Researcher: The target is an Hsp20/alpha crystallin family protein from a Blastocatellia bacterium, from the family of small heat-shock chaperones. The binder is a nanobody. Both are numbered sequentially along the chains shown.
Target sequence: MAERRDLLWLLLRGERASEATWSPAADVYRTPYGWLVKVELAGVNPEEVEISLEGADLYIRGVRRDMELGECLECYQMELVYSRFERIVSFPRIPNPRRIETDYLNGLLIIRLVCEGEERRGWR
Starting binder sequence: QVQLVQSGGGLVQAGGSLRLSCAASVRISSLNIVGWYRQAPGKQRELVADINKYGIKVYADSGKGRFTISRDNAKNTVYLQMNRLKPEDTAVYYCHATLNSDYGDDAWGQGTQVTVSS

Computed backbone of the complex, before any changes:
Amino acid sequence: MAERRDLLWLLLRGERASEATWSPAADVYRTPYGWLVKVELAGVNPEEVEISLEGADLYIRGVRRDMELGECLECYQMELVYSRFERIVSFPRIPNPRRIETDYLNGLLIIRLVCEGEERRGWR
Amino acid sequence: QVQLVQSGGGLVQAGGSLRLSCAASVRISSLNIVGWYRQAPGKQRELVADINKYGIKVYADSGKGRFTISRDNAKNTVYLQMNRLKPEDTAVYYCHATLNSDYGDDAWGQGTQVTVSS
């Protein structure tokens, strides 16, 4: 009995080792003022998110940590990925924004590259 | 209304490090954005790094992995750690904050000179 479960876990462990990375999905929009990027970051602590713009490449870096609940006996099915991540969004040309505004709402990271035209808008 | 008191800066040799500090008169966790800009002679003021109310950090290309922004809510202070400084980093550095989503409700620190000698 215990030998069969151990063998199954060994086989699954080998397969999961190659699949342990997480790449968050991202949507990119052209806007009247520049660009808007939405990144799916459910379960990510926004205090551990870093954004940088290097030329035409927007880097979104961070980590999604597994929550320690302390009550679990054994792993039965593991599909969520908890790892460091880096998402790169490349623009067709260097955007040169005047400012970058960020928000975290409903598990989405919202990034606005404000390049022109927006003078009265604040984001919360 | 919001006052930003800067400290740190000065003269350092190339390859050296400095840490800039900015203390706010209000809780920094309540500011919409707080961060650092710099202005070199003859150049426009440019973003270096900022951190918003959620703790999300934004870095401009100018620091290129050498600068780290952080905050200490207990000390009501935001920091810019600058490592491997280059002569090109010579500028006046300004702390900047916005209080809310309305434009025009922002504050600037007095500025501090950072000079990097070769």
How does this starting design sit on the target?

Modeller: Mostly through CDR2, which lies along the target strand running from V49 to E54. The backbones of binder K57 and Y59 pair with that strand, at V49 and I51 and at I51 and L53. Binder I56 packs on the target's P46, V49, I51 and T102, and V58 on its I100. Y54 packs on P46 and D103 and hydrogen-bonds to D103, while N52 hydrogen-bonds to T102. The binder's basic side chains face target acids: K57 lies against E50, and R71 forms a salt bridge with E47. All of this, the structures and the effects of mutations alike, comes from computation and not from experiment. I call the running best "the parent"; for now, that is the starting design.

Researcher: Take I to V at position 56 in CDR2, with S to T at position 101 in CDR3. True or false: this mutant is predicted to bind the target less tightly than the parent does.

Modeller: True; it is predicted to bind far less tightly, so the parent stays. The contacts don't explain the size of that drop. V56 still packs on the target's P46, V49, I51 and T102, and it even adds L109 and a backbone pairing with P46. At 101, S only grazes the target's G122, and T has no lasting contact. V is slightly smaller than I, so a looser fit is possible, but the pair can't be separated.

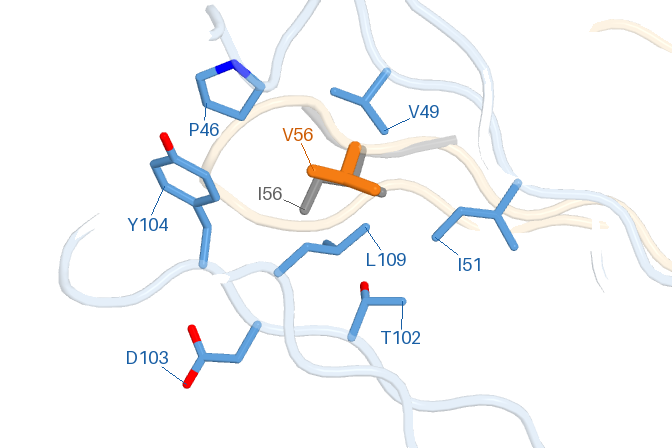
I to V at position 56, near the target's P46, V49, I51 and T102, with the old side chain gray, the new one orange and the target's residues blue. Dashes in these pictures mark polar contacts in a single prediction; the discussion ignores those that don't recur across predictions.

Researcher: Now S to E at position 101 and D to E at position 106, both in CDR3. Is predicted binding diminished in this mutant?

Modeller: No; it is predicted to be enhanced, and both mutations carry forward into the parent. E101 of the binder now brushes the target's R120, where S101 brushed G122. Position 106 has no steady contact before or after, and D to E keeps the negative charge there. Nearby, binder Y103 comes to pack on the target's own E101. A likely reason for the gain is that an acid at 101 suits the target's arginine-rich tail, though the contact is faint.

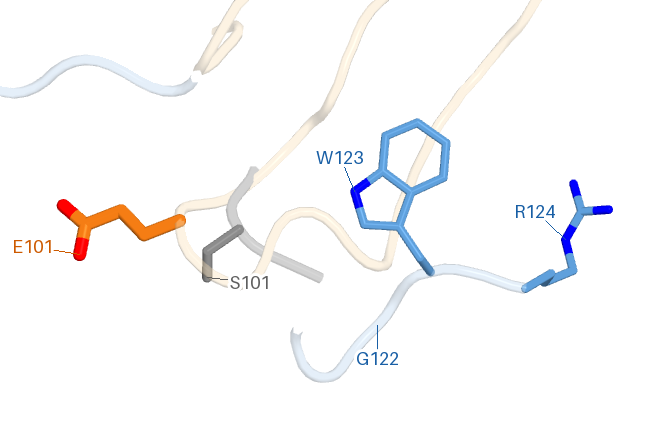
S to E at position 101, near the target's G122, W123 and R124.

Researcher: Next, T to V at position 98 and G to M at position 104, again in CDR3. How do they alter the way the binder is predicted to recognise the target?

Modeller: Predicted recognition improves, and V98 and M104 join the parent. The contacts don't show why. Position 98 has no steady contact with the target in either version, and G104 gives up only a light touch on the target's R121 and W123. Both new side chains are more hydrophobic, so they may help the loop hold its shape, but that is a guess.

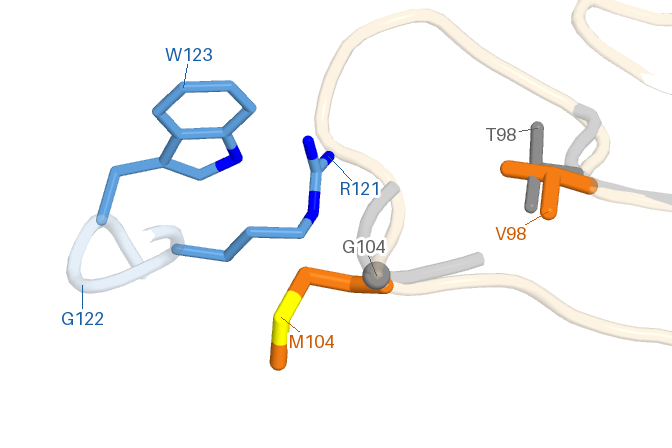
T to V at position 98 and G to M at position 104, near the target's R121, G122 and W123.

Researcher: Y to T at position 54 in CDR2, with Y to D at position 103 in CDR3. True or false: the mutant is predicted to bind less tightly than the parent.

Modeller: True, and by a large margin in the prediction, so the parent is unchanged. Y54 packs on the target's P46 and D103 and hydrogen-bonds to D103; T54 keeps only P46. Y103 packs on the target's R99 and E101, whereas D103 of the binder merely grazes G122. Framework residue Y37 also loses its hydrogen bond to the backbone of the target's R98. The probable cause is the loss of two broad aromatic side chains, with no way to say which matters more.

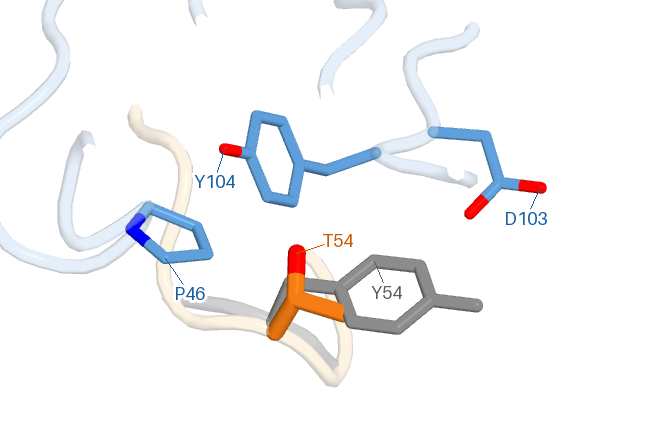
Y to T at position 54, near the target's P46, D103 and Y104.

Researcher: What about K to T at position 57 in CDR2 and Y to N at position 103? Is predicted binding diminished?

Modeller: Yes, strongly diminished in the prediction, and neither mutation is kept. The K57 side chain hydrogen-bonds to the backbone of the target's E47 and lies against E50. T57 loses both contacts, though it keeps the backbone pairing with V49 and I51 and gains a hydrogen bond to the backbone of V49. N103 swaps the target's R99 and E101 for W123. Losing a positive charge beside E47 and E50 plausibly hurts, but the change at 103 may share the blame.

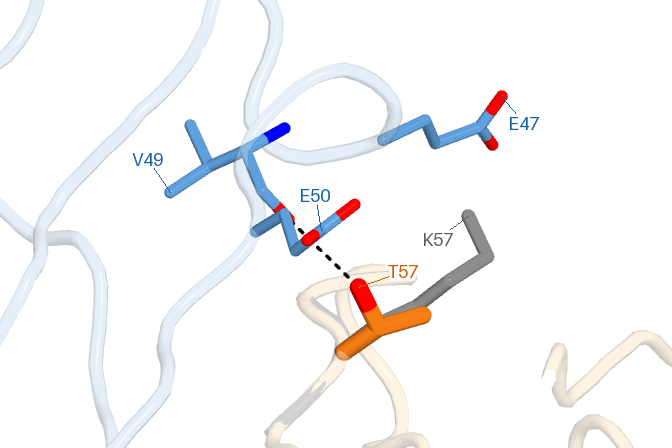
K to T at position 57, near the target's E47, V49 and E50.

Researcher: Try N to R at position 32 in CDR1 and N to D at position 52 in CDR2. How do they alter predicted recognition?

Modeller: Predicted recognition improves, and R32 and D52 enter the parent. N32 has no steady contact, while the R32 side chain hydrogen-bonds to the backbone of the target's T102. D52 keeps the hydrogen bond to T102 itself but drops the one N52 makes to that residue's backbone. The longer, polar R probably helps by reaching a strand that N cannot, though D52 arrives with it and its share is unknown.

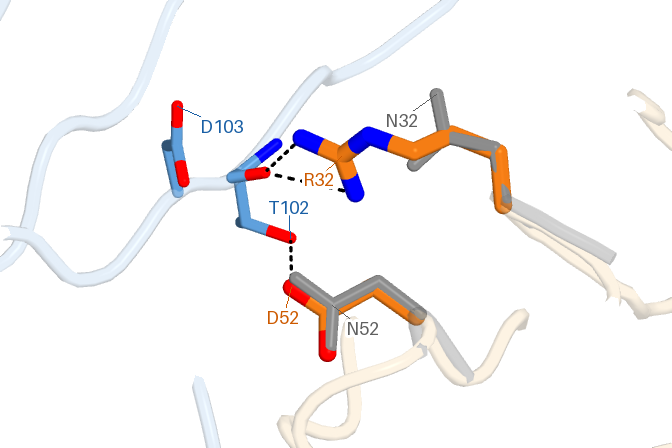
N to R at position 32 and N to D at position 52, near the target's T102 and D103.

Researcher: G to N at position 55 and K to F at position 57, neighbours but one in CDR2. True or false: this mutant is predicted to bind less tightly than the parent.

Modeller: True; the predicted loss is large, and the parent stands. N55 actually gains a hydrogen bond to the target's E47 and packs on it, where G55 only skims P46, E47 and V49. F57, though, gives up K57's packing on E50 and its backbone pairing with V49, keeping the pairing with I51. R32 also forms a salt bridge with the target's D103. Putting a neutral, greasy ring among acids is the likelier problem, but the pair leaves that open.

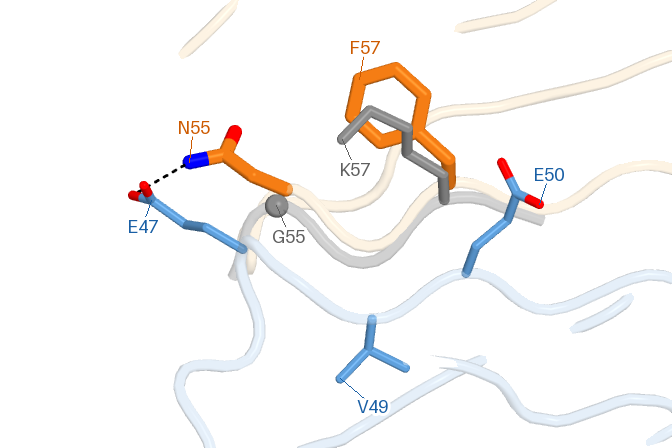
K to F at position 57 and G to N at position 55, near the target's E47, V49 and E50.

Researcher: D to R at position 50, at the start of CDR2, and Y to N at position 103. Is predicted binding diminished?

Modeller: Yes, plainly diminished in the prediction, so both are dropped. R50 gains a hydrogen bond to the target's T102, where D50 only grazes I100. Yet R32 loses its own hydrogen bond to the backbone of T102 and ends up near the target's R112, a like charge. N103 has no steady contact, so Y103's packing on the target's E101 is gone. One reading is that a second R beside R32 crowds the site with positive charge.

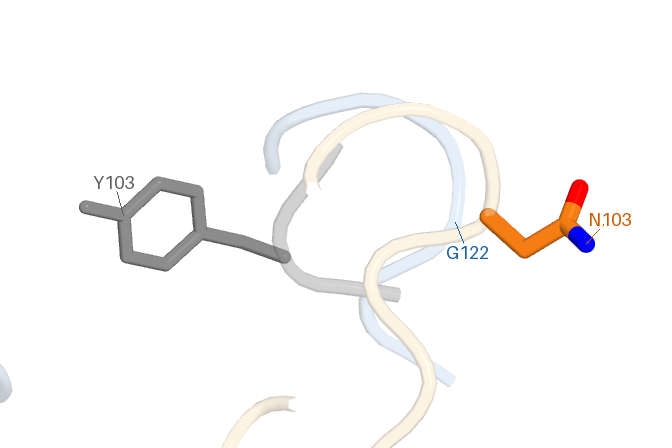
Y to N at position 103, near the target's G122, with the old binder laid onto the new pose.

Researcher: R to L at position 32 and Y to V at position 59 in CDR2. How do they alter predicted recognition?

Modeller: Predicted recognition worsens greatly, and the parent holds. L32 has no steady contact, so the hydrogen bond to the backbone of T102 disappears. V59 keeps its packing on the target's E50 and its backbone pairing with I51, but loses S52 and the pairing with L53. The framework suffers too: Y37 lets go of the backbone of R98, and L47 no longer packs on I100. New contacts from K57 to the backbone of E47 and from K64 to E54 don't make up for this. L cannot replace R's polar contact, and that probably contributes.

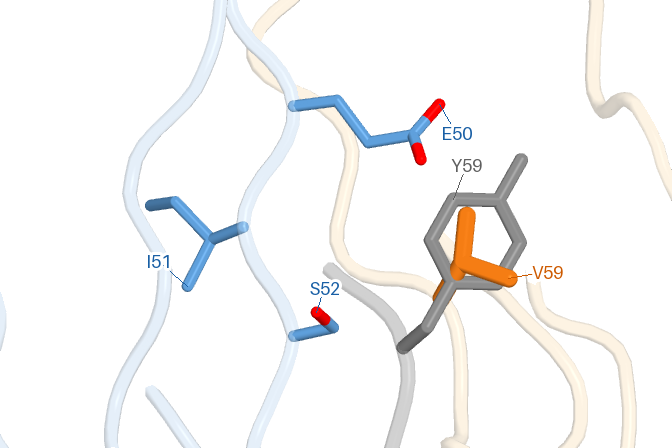
Y to V at position 59, near the target's E50, I51 and S52.

Researcher: Y to W at position 54 and V to W at position 58, both in CDR2. True or false: the mutant is predicted to bind less tightly than the parent.

Modeller: True, with a large predicted loss; neither is carried forward. W54 reproduces Y54's contacts with the target's P46, D103 and Y104, including the hydrogen bond to D103. W58 touches more of the target than V58 does, adding S52, L53 and L58 to I51 and I100. But Y37 and L47 lose their contacts with R98 and I100, and Y59 loses its backbone pairing with L53. The bulk of W58 may be forcing its surroundings apart, though W54 can't be ruled out.

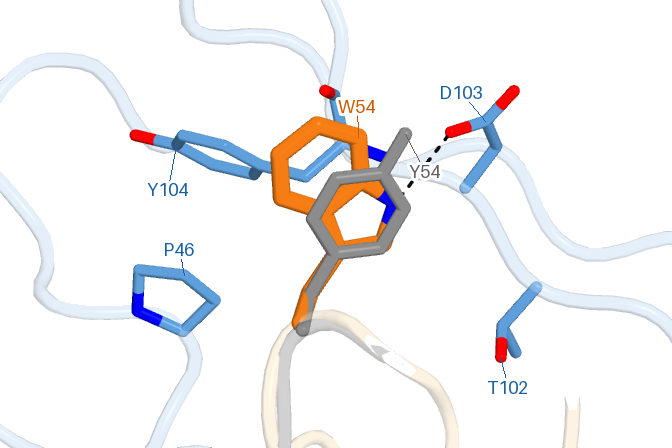
Y to W at position 54, near the target's P46, T102, D103 and Y104.

Researcher: G to D at position 55 with V to A at position 58. Is predicted binding diminished?

Modeller: Yes, diminished in the prediction, though not drastically, and the parent remains. D55 packs against the target's E47, another acid. A58 still packs on I51 and I100, but it is a smaller side chain. Y54 loses contact with the target's Y104 and K57 with E50, while I33 and L47 pick up packing on E101 and R99. Repulsion between D55 and E47 is a reasonable suspect; the trimmed side chain at 58 is another.

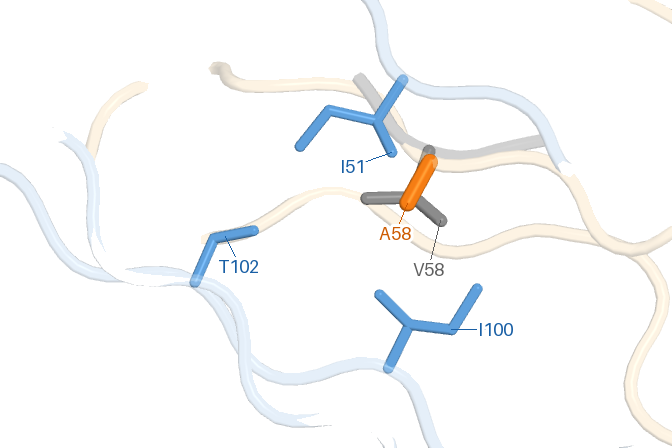
V to A at position 58, near the target's I51, I100 and T102.

Researcher: R to L at position 32 again, now with Y to R at position 59. How do they alter predicted recognition?

Modeller: Predicted recognition worsens greatly, and the parent is kept. R59 forms a salt bridge with the target's E50 and preserves the backbone pairing with I51 and L53. It loses Y59's packing on S52, however, and sits near the target's R61. L32 again has no steady contact. Like charges at R59 and R61 may offset the salt bridge, but the loss of R32 is part of this result too.

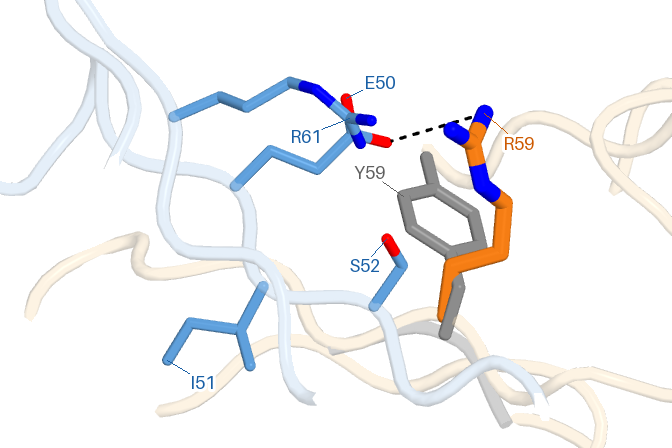
Y to R at position 59, near the target's E50, I51, S52 and R61.

Researcher: Y to W at position 54 together with V to P at position 58. True or false: this mutant is predicted to bind less tightly than the parent.

Modeller: True; the predicted drop is large, and the parent stays put. The prediction doesn't settle on a reliable placement for this binder, so there are no new contacts to compare with Y54's hold on P46, D103 and Y104 or V58's on I51 and I100. P is rigid and may disturb the CDR2 strand, but that is only an inference.

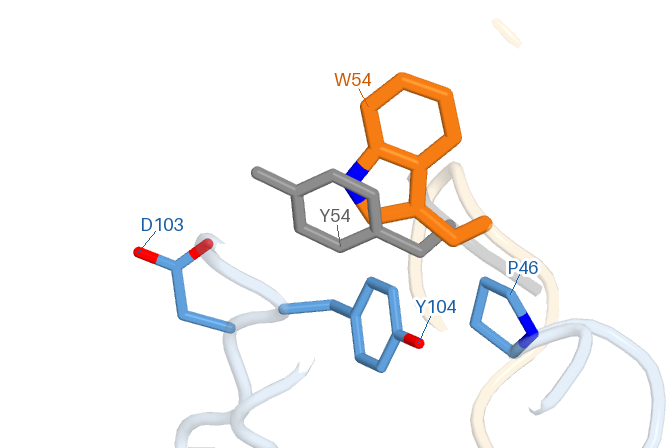
Y to W at position 54, near the target's P46, D103 and Y104, with the mutant laid onto the earlier design's pose.

Researcher: R to Y at position 32 and Y to H at position 54. Is predicted binding diminished?

Modeller: Yes, it is predicted to be diminished, and the parent doesn't change. H54 does well on paper: it keeps Y54's contacts with the target's P46, D103 and Y104 and adds a hydrogen bond to the backbone of Y104. Y32 only brushes T102, so R32's hydrogen bond to its backbone is lost, as is Y37's to the backbone of R98. The missing R at 32 is the more visible weakness, but H54 isn't cleared.

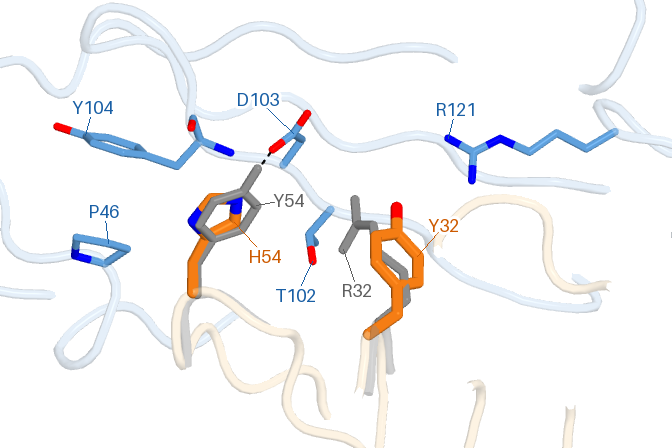
Y to H at position 54 and R to Y at position 32, near the target's P46, T102, D103, Y104 and R121.

Researcher: E to N at position 101 and M to L at position 104, in CDR3. How do they alter predicted recognition?

Modeller: Predicted recognition worsens, and E101 and M104 stay in the parent. N101 makes a firmer contact than E101 does: its backbone hydrogen-bonds to the target's W123, and it packs there as well. Position 104 has no steady contact either way. Meanwhile Y37 loses the backbone of R98, and L47 loses I100. Removing a negative charge near the basic tail may explain part of the drop, in keeping with the earlier gain from S to E.

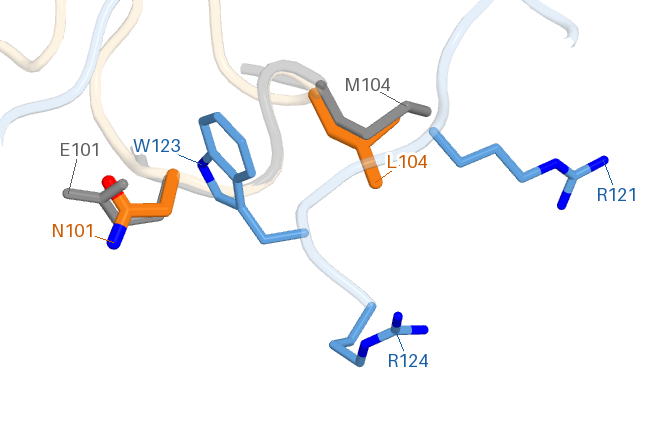
E to N at position 101 and M to L at position 104, near the target's R121, W123 and R124.

Researcher: V to K at position 58 and Y to K at position 103. True or false: the mutant is predicted to bind less tightly than the parent.

Modeller: True, and far less tightly in the prediction, so the parent is retained. The whole binder shifts on the target. K58 leaves I51 and I100 and only grazes R124, and K103 loses Y103's packing on the target's E101. Y37's hydrogen bond to the backbone of R98 goes too. A charged K is a poor match for the hydrophobic spot V58 fills, which may be what dislodges the binder.

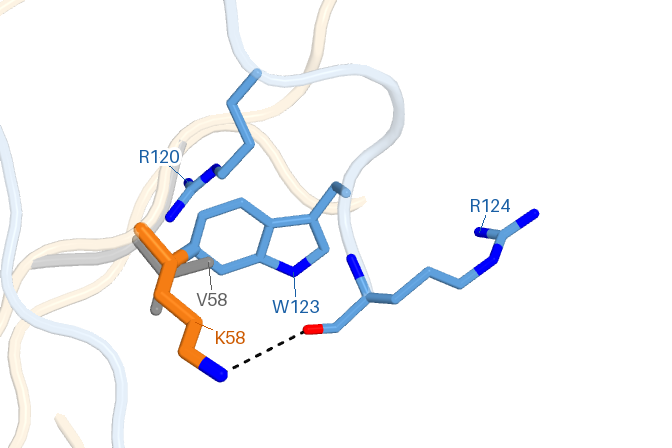
V to K at position 58, near the target's R120, W123 and R124, with the old binder laid onto the new pose.

Researcher: Which design is the overall best, then?

Modeller: The parent that gained R32 and D52. It also carries V98, E101, M104 and E106, and it is predicted to bind far better than the starting design.
Final binder sequence: QVQLVQSGGGLVQAGGSLRLSCAASVRISSLRIVGWYRQAPGKQRELVADIDKYGIKVYADSGKGRFTISRDNAKNTVYLQMNRLKPEDTAVYYCHAVLNEDYMDEAWGQGTQVTVSS

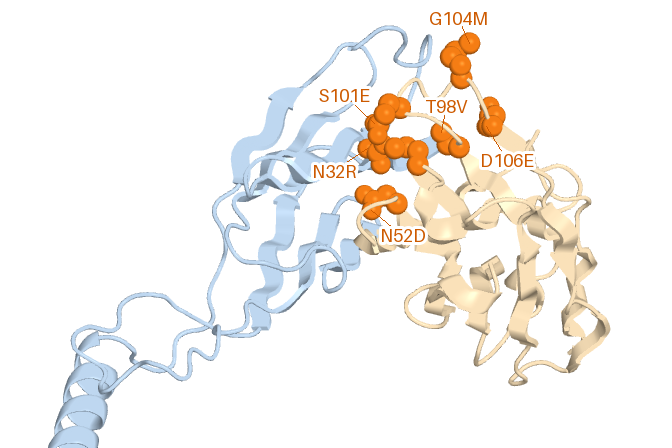
The whole final complex, with the target pale blue, the binder pale orange and the side chains that differ from the start shown as orange spheres.

Researcher: So what does this target want from a binder?

Modeller: The predictions favor a CDR2 strand that pairs with the target's V49 to L53 through the backbones of 57 and 59. Around it, each position has a preference. At 54, Y suits P46, D103 and Y104; W and H keep those contacts, but only in mutants that fall. At 56, I fills the patch formed by P46, V49, I51 and T102. At 57, K suits the acids E47 and E50, and both T and F come with large losses. At 58, a modest hydrophobic side chain such as V fits against I51 and I100, and W, P, K and A all appear in weaker mutants. At 59, Y does better than V or R, though both are tested only alongside the loss of R32.

Outside that strand, R at 32 reaches the backbone of T102, and every mutant that replaces it is predicted to be weaker. D at 52 holds T102 as well. In CDR3, E at 101 appears to suit the basic tail, and Y at 103 packs on the target's E101, where D, N and K do not.

What to avoid is an acid at 55 facing E47, or bulk, rigidity or charge at 58. Because the mutations come in pairs, these are leanings, not proven rules. A new contact isn't enough either: several weaker mutants gain one while losing the hold of Y37 or L47 elsewhere.